The target is the UPF0033 domain-containing protein from Oscillospiraceae, and the binder is a nanobody, each numbered sequentially along the chain shown.

Target sequence: METIKVDARGLSCPQPVLLTMEALKQDAARYEILVDDHTAQQNVTRYLQKAGKTVTVSESGDSVTLSAE

Starting nanobody: QVQLQESGGGLVQAGGSLRLSCAVSGSISSILLVGWYRQAPGKQREFVASITSGGIIRYRDSVKGRFTISRDNAKNTVYLQMNSLKPEDTAVYYCNAQAADSYDIGDIEDYWGQGTQVTVSS

Co-folded model of the target and the binder:
């Protein structure tokens, strides 16, 4: 089972969501999206939840990893 | 609202080159990302390349160095230059656009073309 990882840190709205949508077009067991601002976190989380995923948040320093299954 | 038409596919010998075109029409100003995907018989659809309106480009690892995505804004067309083609690249190639609804900010929709066949013979 594969995990698809997306590094969306430093990207301005709406690019983090665009890259997340791109990743979800490929079939994978798990997706990990790395963001570094609150707006990106909210927008990517909302998109993943709309796509039927359960989202788990993990914080490290200024970065947040959004894990979706 | 957004319409995509792929062209440029065909039959080519291994080691050869093709350039695919994705002509975009309709609500063009709402396009945020254009991507290429491919699907071979009996296989899952796989990502090939994408370019955002802001100029961020991504490639599938297996095509890096061989394929180049580009955009001509004057023609509203996105290209995929495919060099050093291998039989494993044989697939139907699809263009995808992610577009925002101009009346509903934050709603991003997918649009797909009909696909163009690429066949690479040995």
């Amino acid at each position: 089972m594969e995990t698809i990882k997306v590094d969306a840190r430093g990207l301005s709205c709406p690019q983090p969501v665009l890259l997340t949508m791109e990743a979800l077009k490929q079939d994978a067991a798990r997706y990990e999206i790395l963001v570094d601002d609150h707006t990106a976190q909210q927008n990517v989380t909302r998109y993943l939840q709309k796509a039927g995923k359960t989202v788990t948040v993990s914080e490290s320093g200024d970065s947040v990893t959004l894990s979706a299954e | 609202q957004v319409q995509l038409q792929e062209s440029g596919g065909g039959l080519v010998q291994a080691g050869g080159s093709l350039r695919l075109s994705c002509a975009v029409s309709g609500s063009i100003s709402s396009i945020l990302l254009v991507g290429w995907y491919r699907q071979a018989p009996g296989k899952q659809r796989e990502f090939v390349a994408s370019i955002t309106s802001g100029g961020i480009i991504r490639y599938r690892d297996s095509v890096k160095g061989r394929f180049t995505i580009s955009r001509d804004n004057a023609k509203n067309t996105v290209y995929l230059q495919m060099n050093s083609l291998k039989p494993e690249d044989t697939a139907v190639y699809y263009c995808n656009a992610q577009a925002a609804d101009s009346y509903d900010i934050g709603d991003i929709e997918d649009y797909w073309g009909q696909g163009t066949q690429v066949t690479v013979s040995s």

Nothing here was measured: the structures are computed, and each effect comes from comparing how a structure prediction model scores the interfaces.

The first design has asparagine in place of Ser50, in CDR2 of the nanobody. It comes out behind the baseline, here the starting nanobody, in the prediction. Ser50 hydrogen-bonds to the target's Glu22. With Asn50 the model no longer settles on a trustworthy arrangement, so the fate of that bond can't be read. Asparagine is also polar, so its larger size may be what fits poorly. The baseline keeps Ser50.

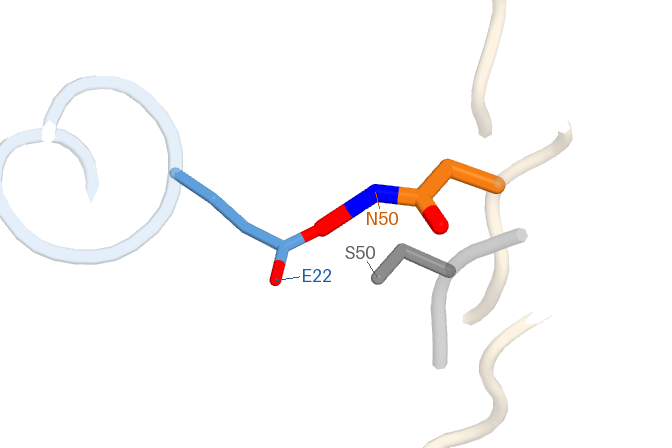
Asparagine in place of Ser50, with the old side chain gray, the new one orange and the target's Glu22 blue. The close-ups each come from a single predicted structure, whose polar contacts are dashed; only those that persist from model to model count as bonds in the text.

Next comes glutamine in place of Arg58, also in CDR2. This mutation is predicted to be deleterious. Arg58 does two jobs in the baseline: it rests against the target's Leu19 and forms a salt bridge with Glu22. Glutamine has no charge, so it can't form that salt bridge, which probably explains the loss, although the new pose is too uncertain to show it. Arg58 stays.

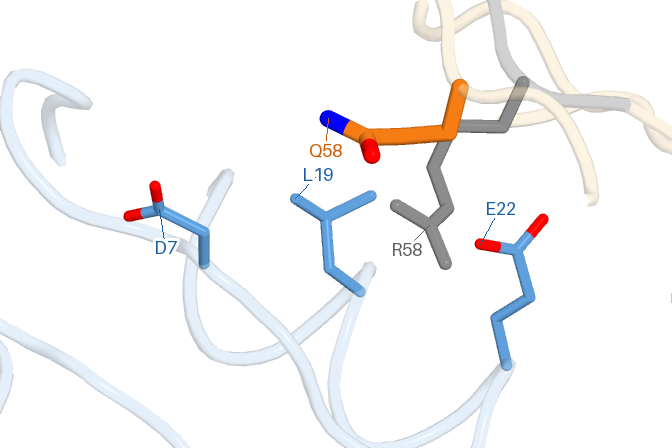
Glutamine in place of Arg58, with the target's Asp7, Leu19 and Glu22.

The next design carries two mutations, aspartate in place of Ser53 in CDR2 and leucine in place of Gly106 in CDR3. By the model, it is more likely to bind than the baseline. Position 53 has no steady contact before or after. Gly106 has none either, but Leu106 lies against the target's Arg46 and Tyr47, and its backbone hydrogen-bonds to Lys50. The contacts therefore point to leucine, which has a side chain to bury where glycine has none, though the two mutations are never tested apart. Both enter the baseline.

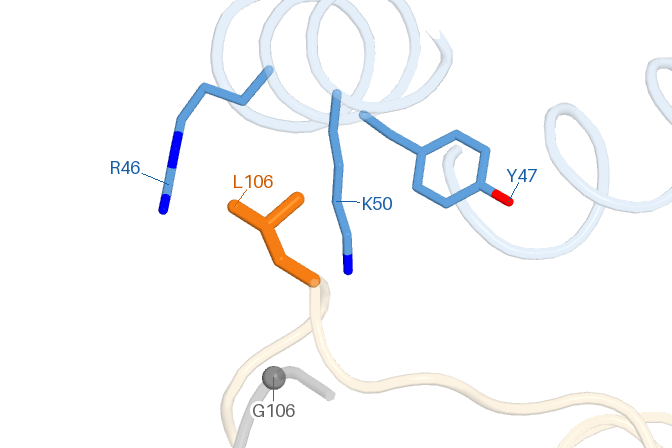
Leucine in place of Gly106, the old binder laid onto the new pose, with the target's Arg46, Tyr47 and Lys50.

Two CDR3 mutations follow: tyrosine in place of Asn96 and isoleucine in place of Leu106. The pair falls far behind in the prediction. In the baseline, Asn96 sits against the target's Lys25, and Leu106 holds the contacts just described. The new pose is too unsure to say what replaces them. Tyrosine is much bulkier than asparagine and may crowd its site, but the design doesn't show which mutation does the harm. Neither is kept.

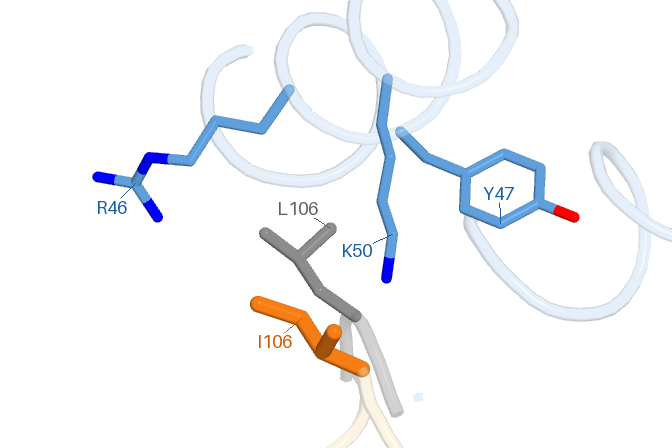
Isoleucine in place of Leu106, with the target's Arg46, Tyr47 and Lys50.

Valine in place of Gly54, in CDR2, is tested alone. It is predicted to be beneficial. Gly54 only grazes the target's Gln15, whereas Val54 packs against it, and neighboring Thr52 now does so too. The likely reason is simple: valine offers a nonpolar surface that glycine lacks. Val54 joins the baseline.

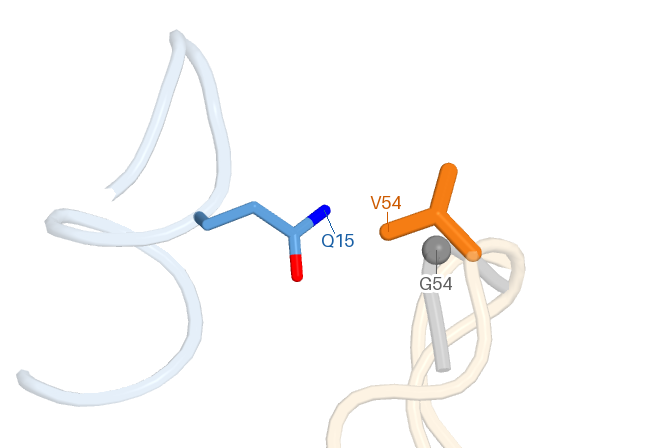
Valine in place of Gly54, with the target's Gln15.

Position 58 returns, this time with leucine in place of Arg58. The design is less likely to bind, by the model. Leu58 still packs on the target's Leu19, but the salt bridge with Glu22 is gone, and a new hydrogen bond from Asp53 to Gln15 doesn't make up for it. Since the greasy contact survives, the lost charge pairing is the probable cause. The baseline holds on to Arg58.

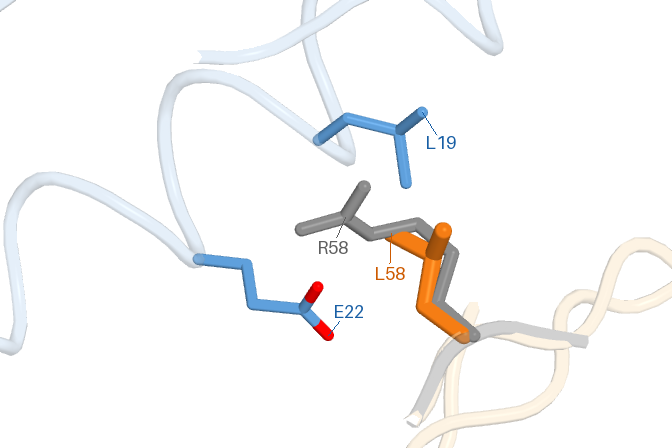
Leucine in place of Arg58, with the target's Leu19 and Glu22.

Aspartate in place of Val54 is now combined with threonine in place of Leu106. Together they are predicted to be deleterious. Asp54 trades packing on the target's Gln15 for a hydrogen bond to it, while Thr52 loses its own hydrogen bond there. Thr106 touches Asn43, Arg46 and Tyr47 and bonds to Lys50 through both backbone and side chain. On paper that is a fair exchange, so the contacts don't explain the drop. The baseline is unchanged.

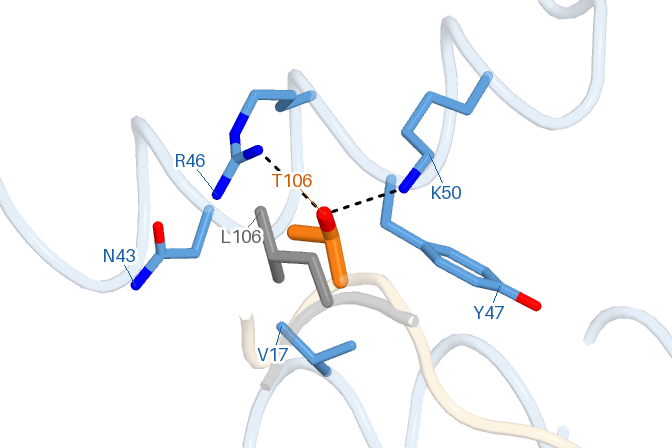
Threonine in place of Leu106, with the target's Val17, Asn43, Arg46, Tyr47 and Lys50.

Aspartate in place of Glu109, in CDR3, comes next. The model rates it as neutral. Neither side chain makes a steady contact with the target, and both carry the same negative charge, so little change is unsurprising. Asp53 picks up a hydrogen bond to the target's Gln15, with no visible benefit. Glu109 remains in the baseline.

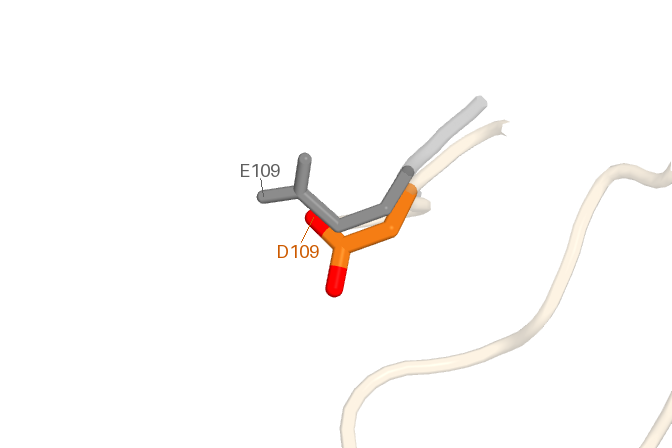
Aspartate in place of Glu109, where no target residue is close enough to be drawn.

Three CDR3 mutations come together: leucine in place of Gln98, arginine in place of Ala100 and valine in place of Ile105. The design roughly ties with the baseline in the prediction. Gln98 hydrogen-bonds to the backbone of the target's Leu18 and packs on Leu18 and Met21; Leu98 gives up the bond but keeps the packing. Arg100 just brushes Pro14. Val105 has only light contact with Cys13, Pro14 and Asn43, where Ile105 packs on Pro14. Retained nonpolar packing may offset the lost bond. The baseline stays put.

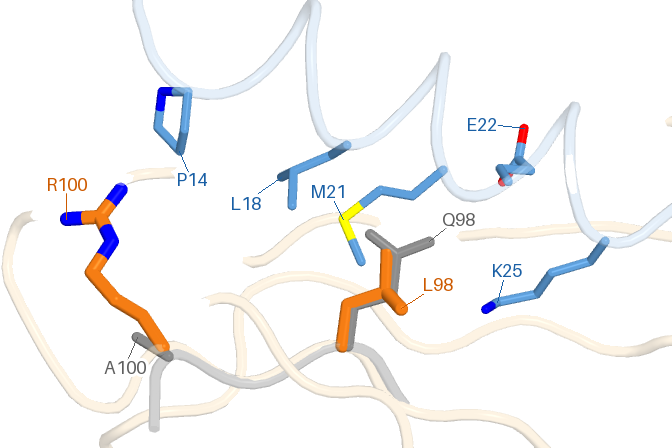
Leucine in place of Gln98 and arginine in place of Ala100, with the target's Pro14, Leu18, Met21, Glu22 and Lys25.

Another trio has aspartate in place of Val54, lysine in place of Gln98 and arginine in place of Asp110. It is far less likely to bind, by the model. Asp110, in CDR3, forms a salt bridge with the target's Lys25. Arginine reverses that charge and would probably repel the lysine, though the uncertain pose can't confirm it and the other two mutations may share the blame. None is adopted.

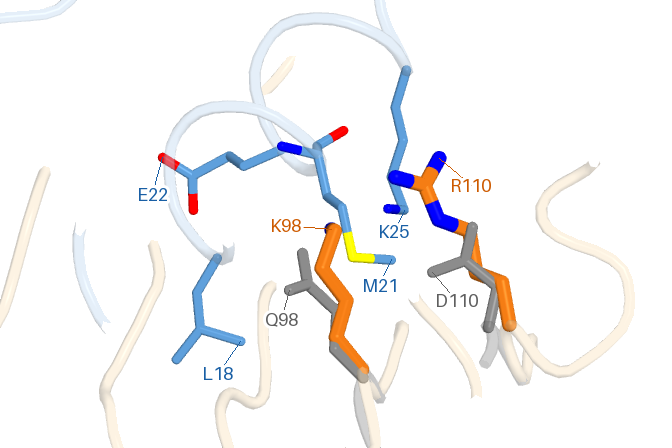
Lysine in place of Gln98 and arginine in place of Asp110, laid onto the earlier design's pose, with the target's Leu18, Met21, Glu22 and Lys25.

Leucine in place of Gln98 and valine in place of Ile105 reappear, now with serine in place of Asp101, also in CDR3. The prediction is neutral. Leu98 again keeps its packing without the hydrogen bond, and position 101 has no steady contact either way. Val105 now packs on the target's Cys13, Pro14 and Asn43, but Leu106 loses its backbone bond to Lys50 and Asp107 its salt bridge with the same residue. Those gains and losses may cancel. The baseline carries on as before.

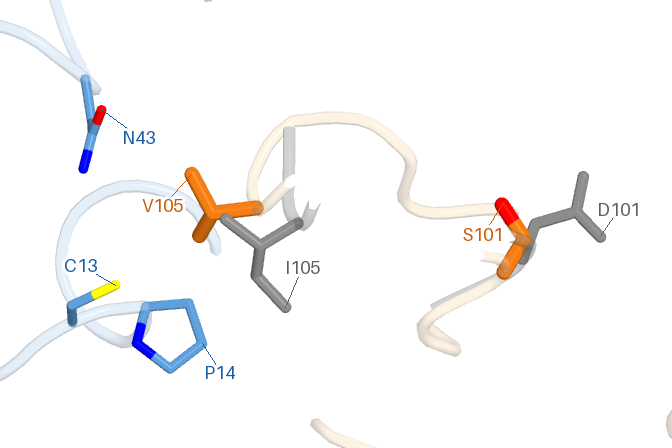
Valine in place of Ile105 and serine in place of Asp101, with the target's Cys13, Pro14 and Asn43.

The next design has glycine in place of Ile56 in CDR2, plus threonine in place of Gln98 and glutamine in place of Leu106 in CDR3. It is predicted to be strongly deleterious. Ile56 packs on the target's Leu11 and Gln15; Gly56 touches nothing steadily. Thr98 keeps Met21 and bonds to Lys25 but loses Leu18, and Gln106 barely reaches Arg46 and Lys50. Thr52 and Val54 also let go of Gln15. New framework contacts around Gln26 and Asp27 don't compensate. Less nonpolar surface is a likely theme, with no single culprit identified. All three are dropped.

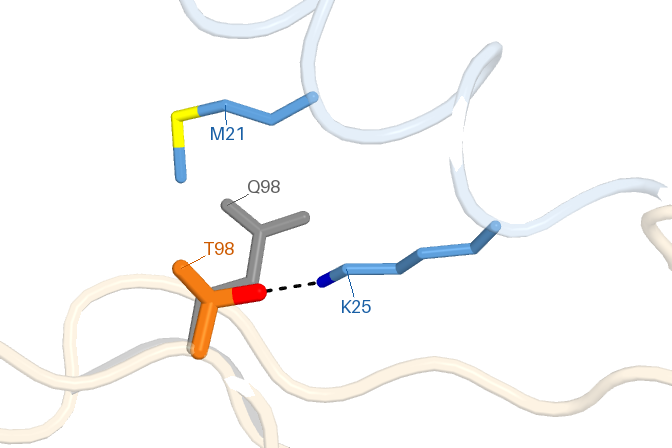
Threonine in place of Gln98, the old binder laid onto the new pose, with the target's Met21 and Lys25.

Threonine in place of Ile108 is paired with leucine in place of Asp110, both in CDR3. The result is far behind the baseline in the prediction. Ile108 packs on the target's Leu18 and Met21, and Asp110 pairs with Lys25. Threonine is smaller and more polar, and leucine can't form a salt bridge, so both jobs probably suffer. The pose is too doubtful to divide the blame, and the baseline stands.

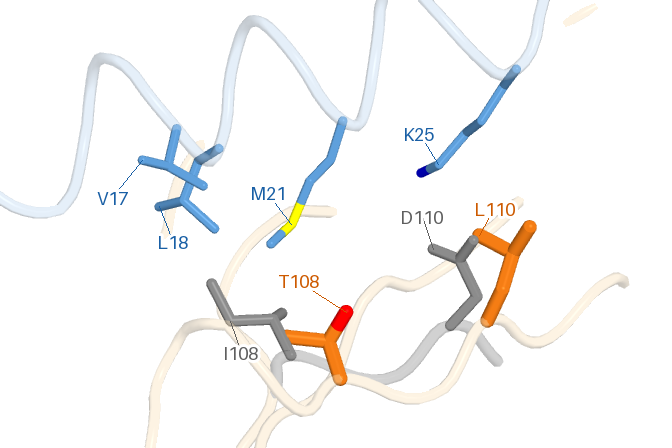
Threonine in place of Ile108 and leucine in place of Asp110, with the target's Val17, Leu18, Met21 and Lys25.

Three CDR2 mutations are made at once: isoleucine in place of Val54, leucine in place of Ile56 and leucine in place of Arg58. The model makes this design much less likely to bind. Leu58 alone, on this same baseline, costs less, so the other two add harm, separately or in combination. Losing the charge that pairs with the target's Glu22 likely contributes; the unclear pose doesn't show the rest. The baseline keeps its CDR2.

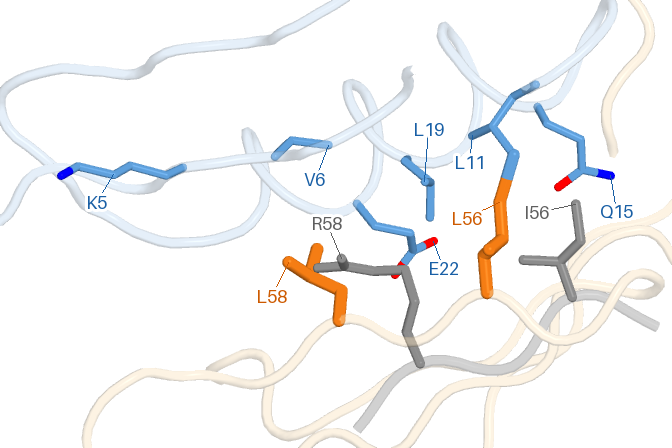
Leucine in place of Arg58 and leucine in place of Ile56, with the target's Lys5, Val6, Leu11, Gln15, Leu19 and Glu22.

Aspartate in place of Val54, tyrosine in place of Arg58 and valine in place of Ile108 come next. This set is predicted to be heavily deleterious. Tyrosine is the third uncharged residue tried at position 58, and like the others it can't form the salt bridge with the target's Glu22. Its share of the loss can't be separated from that of the other two, and no reliable pose is available. The baseline is retained.

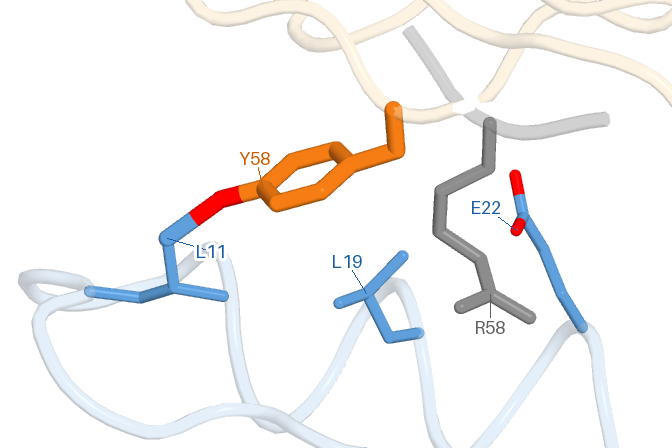
Tyrosine in place of Arg58, with the target's Leu11, Leu19 and Glu22.

Arginine in place of Ala100 and valine in place of Ile105 now appear with glycine in place of Ser102, all in CDR3. The design comes out far ahead in the prediction. Val105 packs on the target's Cys13, Pro14 and Asn43, and Asp104, itself unchanged, gains a salt bridge with Arg46. Positions 100 and 102 make no steady contact. Val54's packing on Gln15 and both CDR3 links to Lys50 are lost. Glycine's flexibility may help the loop resettle, but the contacts don't fully account for so large a gain. All three mutations enter the baseline.

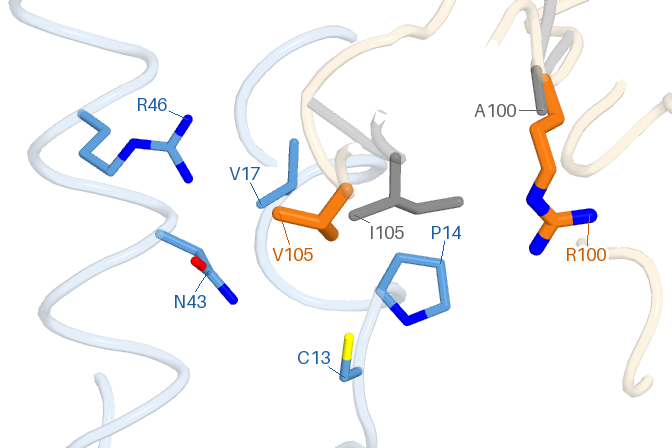
Valine in place of Ile105 and arginine in place of Ala100, with the target's Cys13, Pro14, Val17, Asn43 and Arg46.

Proline in place of Asn96, arginine in place of Leu106 and glutamate in place of Asp110 make up another CDR3 trio. By the model, it is far less likely to bind. Leu106 now packs on the target's Val17, Arg46 and Tyr47, and an arginine there would bring a positive charge close to Arg46, a probable source of repulsion. Glu110 keeps its negative charge, yet that doesn't rescue the design. The pose is unreliable and the three effects can't be untangled, so the baseline is final.

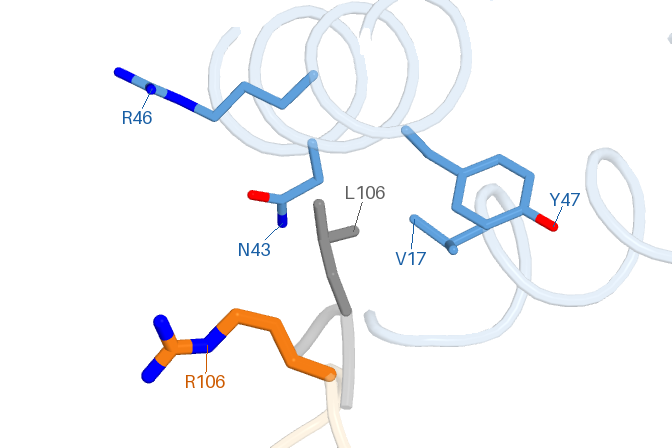
Arginine in place of Leu106, with the target's Val17, Asn43, Arg46 and Tyr47.

The best design overall is therefore the one that added Arg100, Gly102 and Val105 to Asp53, Val54 and Leu106. It is predicted to be far better than the starting nanobody.

Final nanobody: QVQLQESGGGLVQAGGSLRLSCAVSGSISSILLVGWYRQAPGKQREFVASITDVGIIRYRDSVKGRFTISRDNAKNTVYLQMNSLKPEDTAVYYCNAQARDGYDVLDIEDYWGQGTQVTVSS

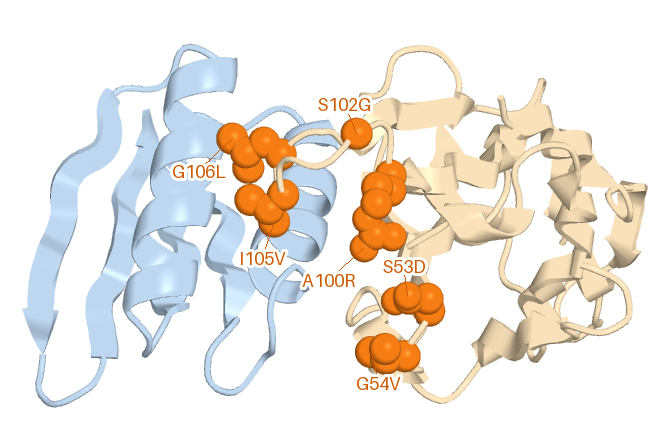
The whole final complex, with the target pale blue, the binder pale orange and the side chains that differ from the start shown as orange spheres.

What the predictions favor in a binder for this target is a nonpolar core ringed by well-placed charges. At position 58, arginine serves both the target's Leu19 and Glu22; glutamine and leucine each fail alone, and tyrosine fails in company. Ser50, small and polar, suits its place beside Glu22. Asp110 pairs with Lys25, and arginine, leucine and even glutamate there all appear in designs that fall far behind, though never alone.

Nonpolar side chains do best at positions 56, 106 and 108. Replacements there, including the closely similar isoleucine at 106, leucine at 56 and valine at 108, occur only in losing combinations, so shape may matter as well as greasiness, but that remains unproven. Valine at 54 beats glycine in a clean test, even though its contact with Gln15 is gone from the final pose. Position 98 accepts leucine in two neutral designs, while lysine and threonine appear only in poor ones. Position 109 tolerates a swap between acids.

The advice, then, is to keep Arg58 and Asp110 opposite their charged partners, keep nonpolar bulk against Leu18, Met21 and the Arg46–Tyr47 patch, and avoid adding positive charge near Lys25 or Arg46. The CDR3 trio at 100, 102 and 105 is best treated as a set: arginine and valine gave no gain in an earlier design that also had Leu98, and Gly102 was never tested alone.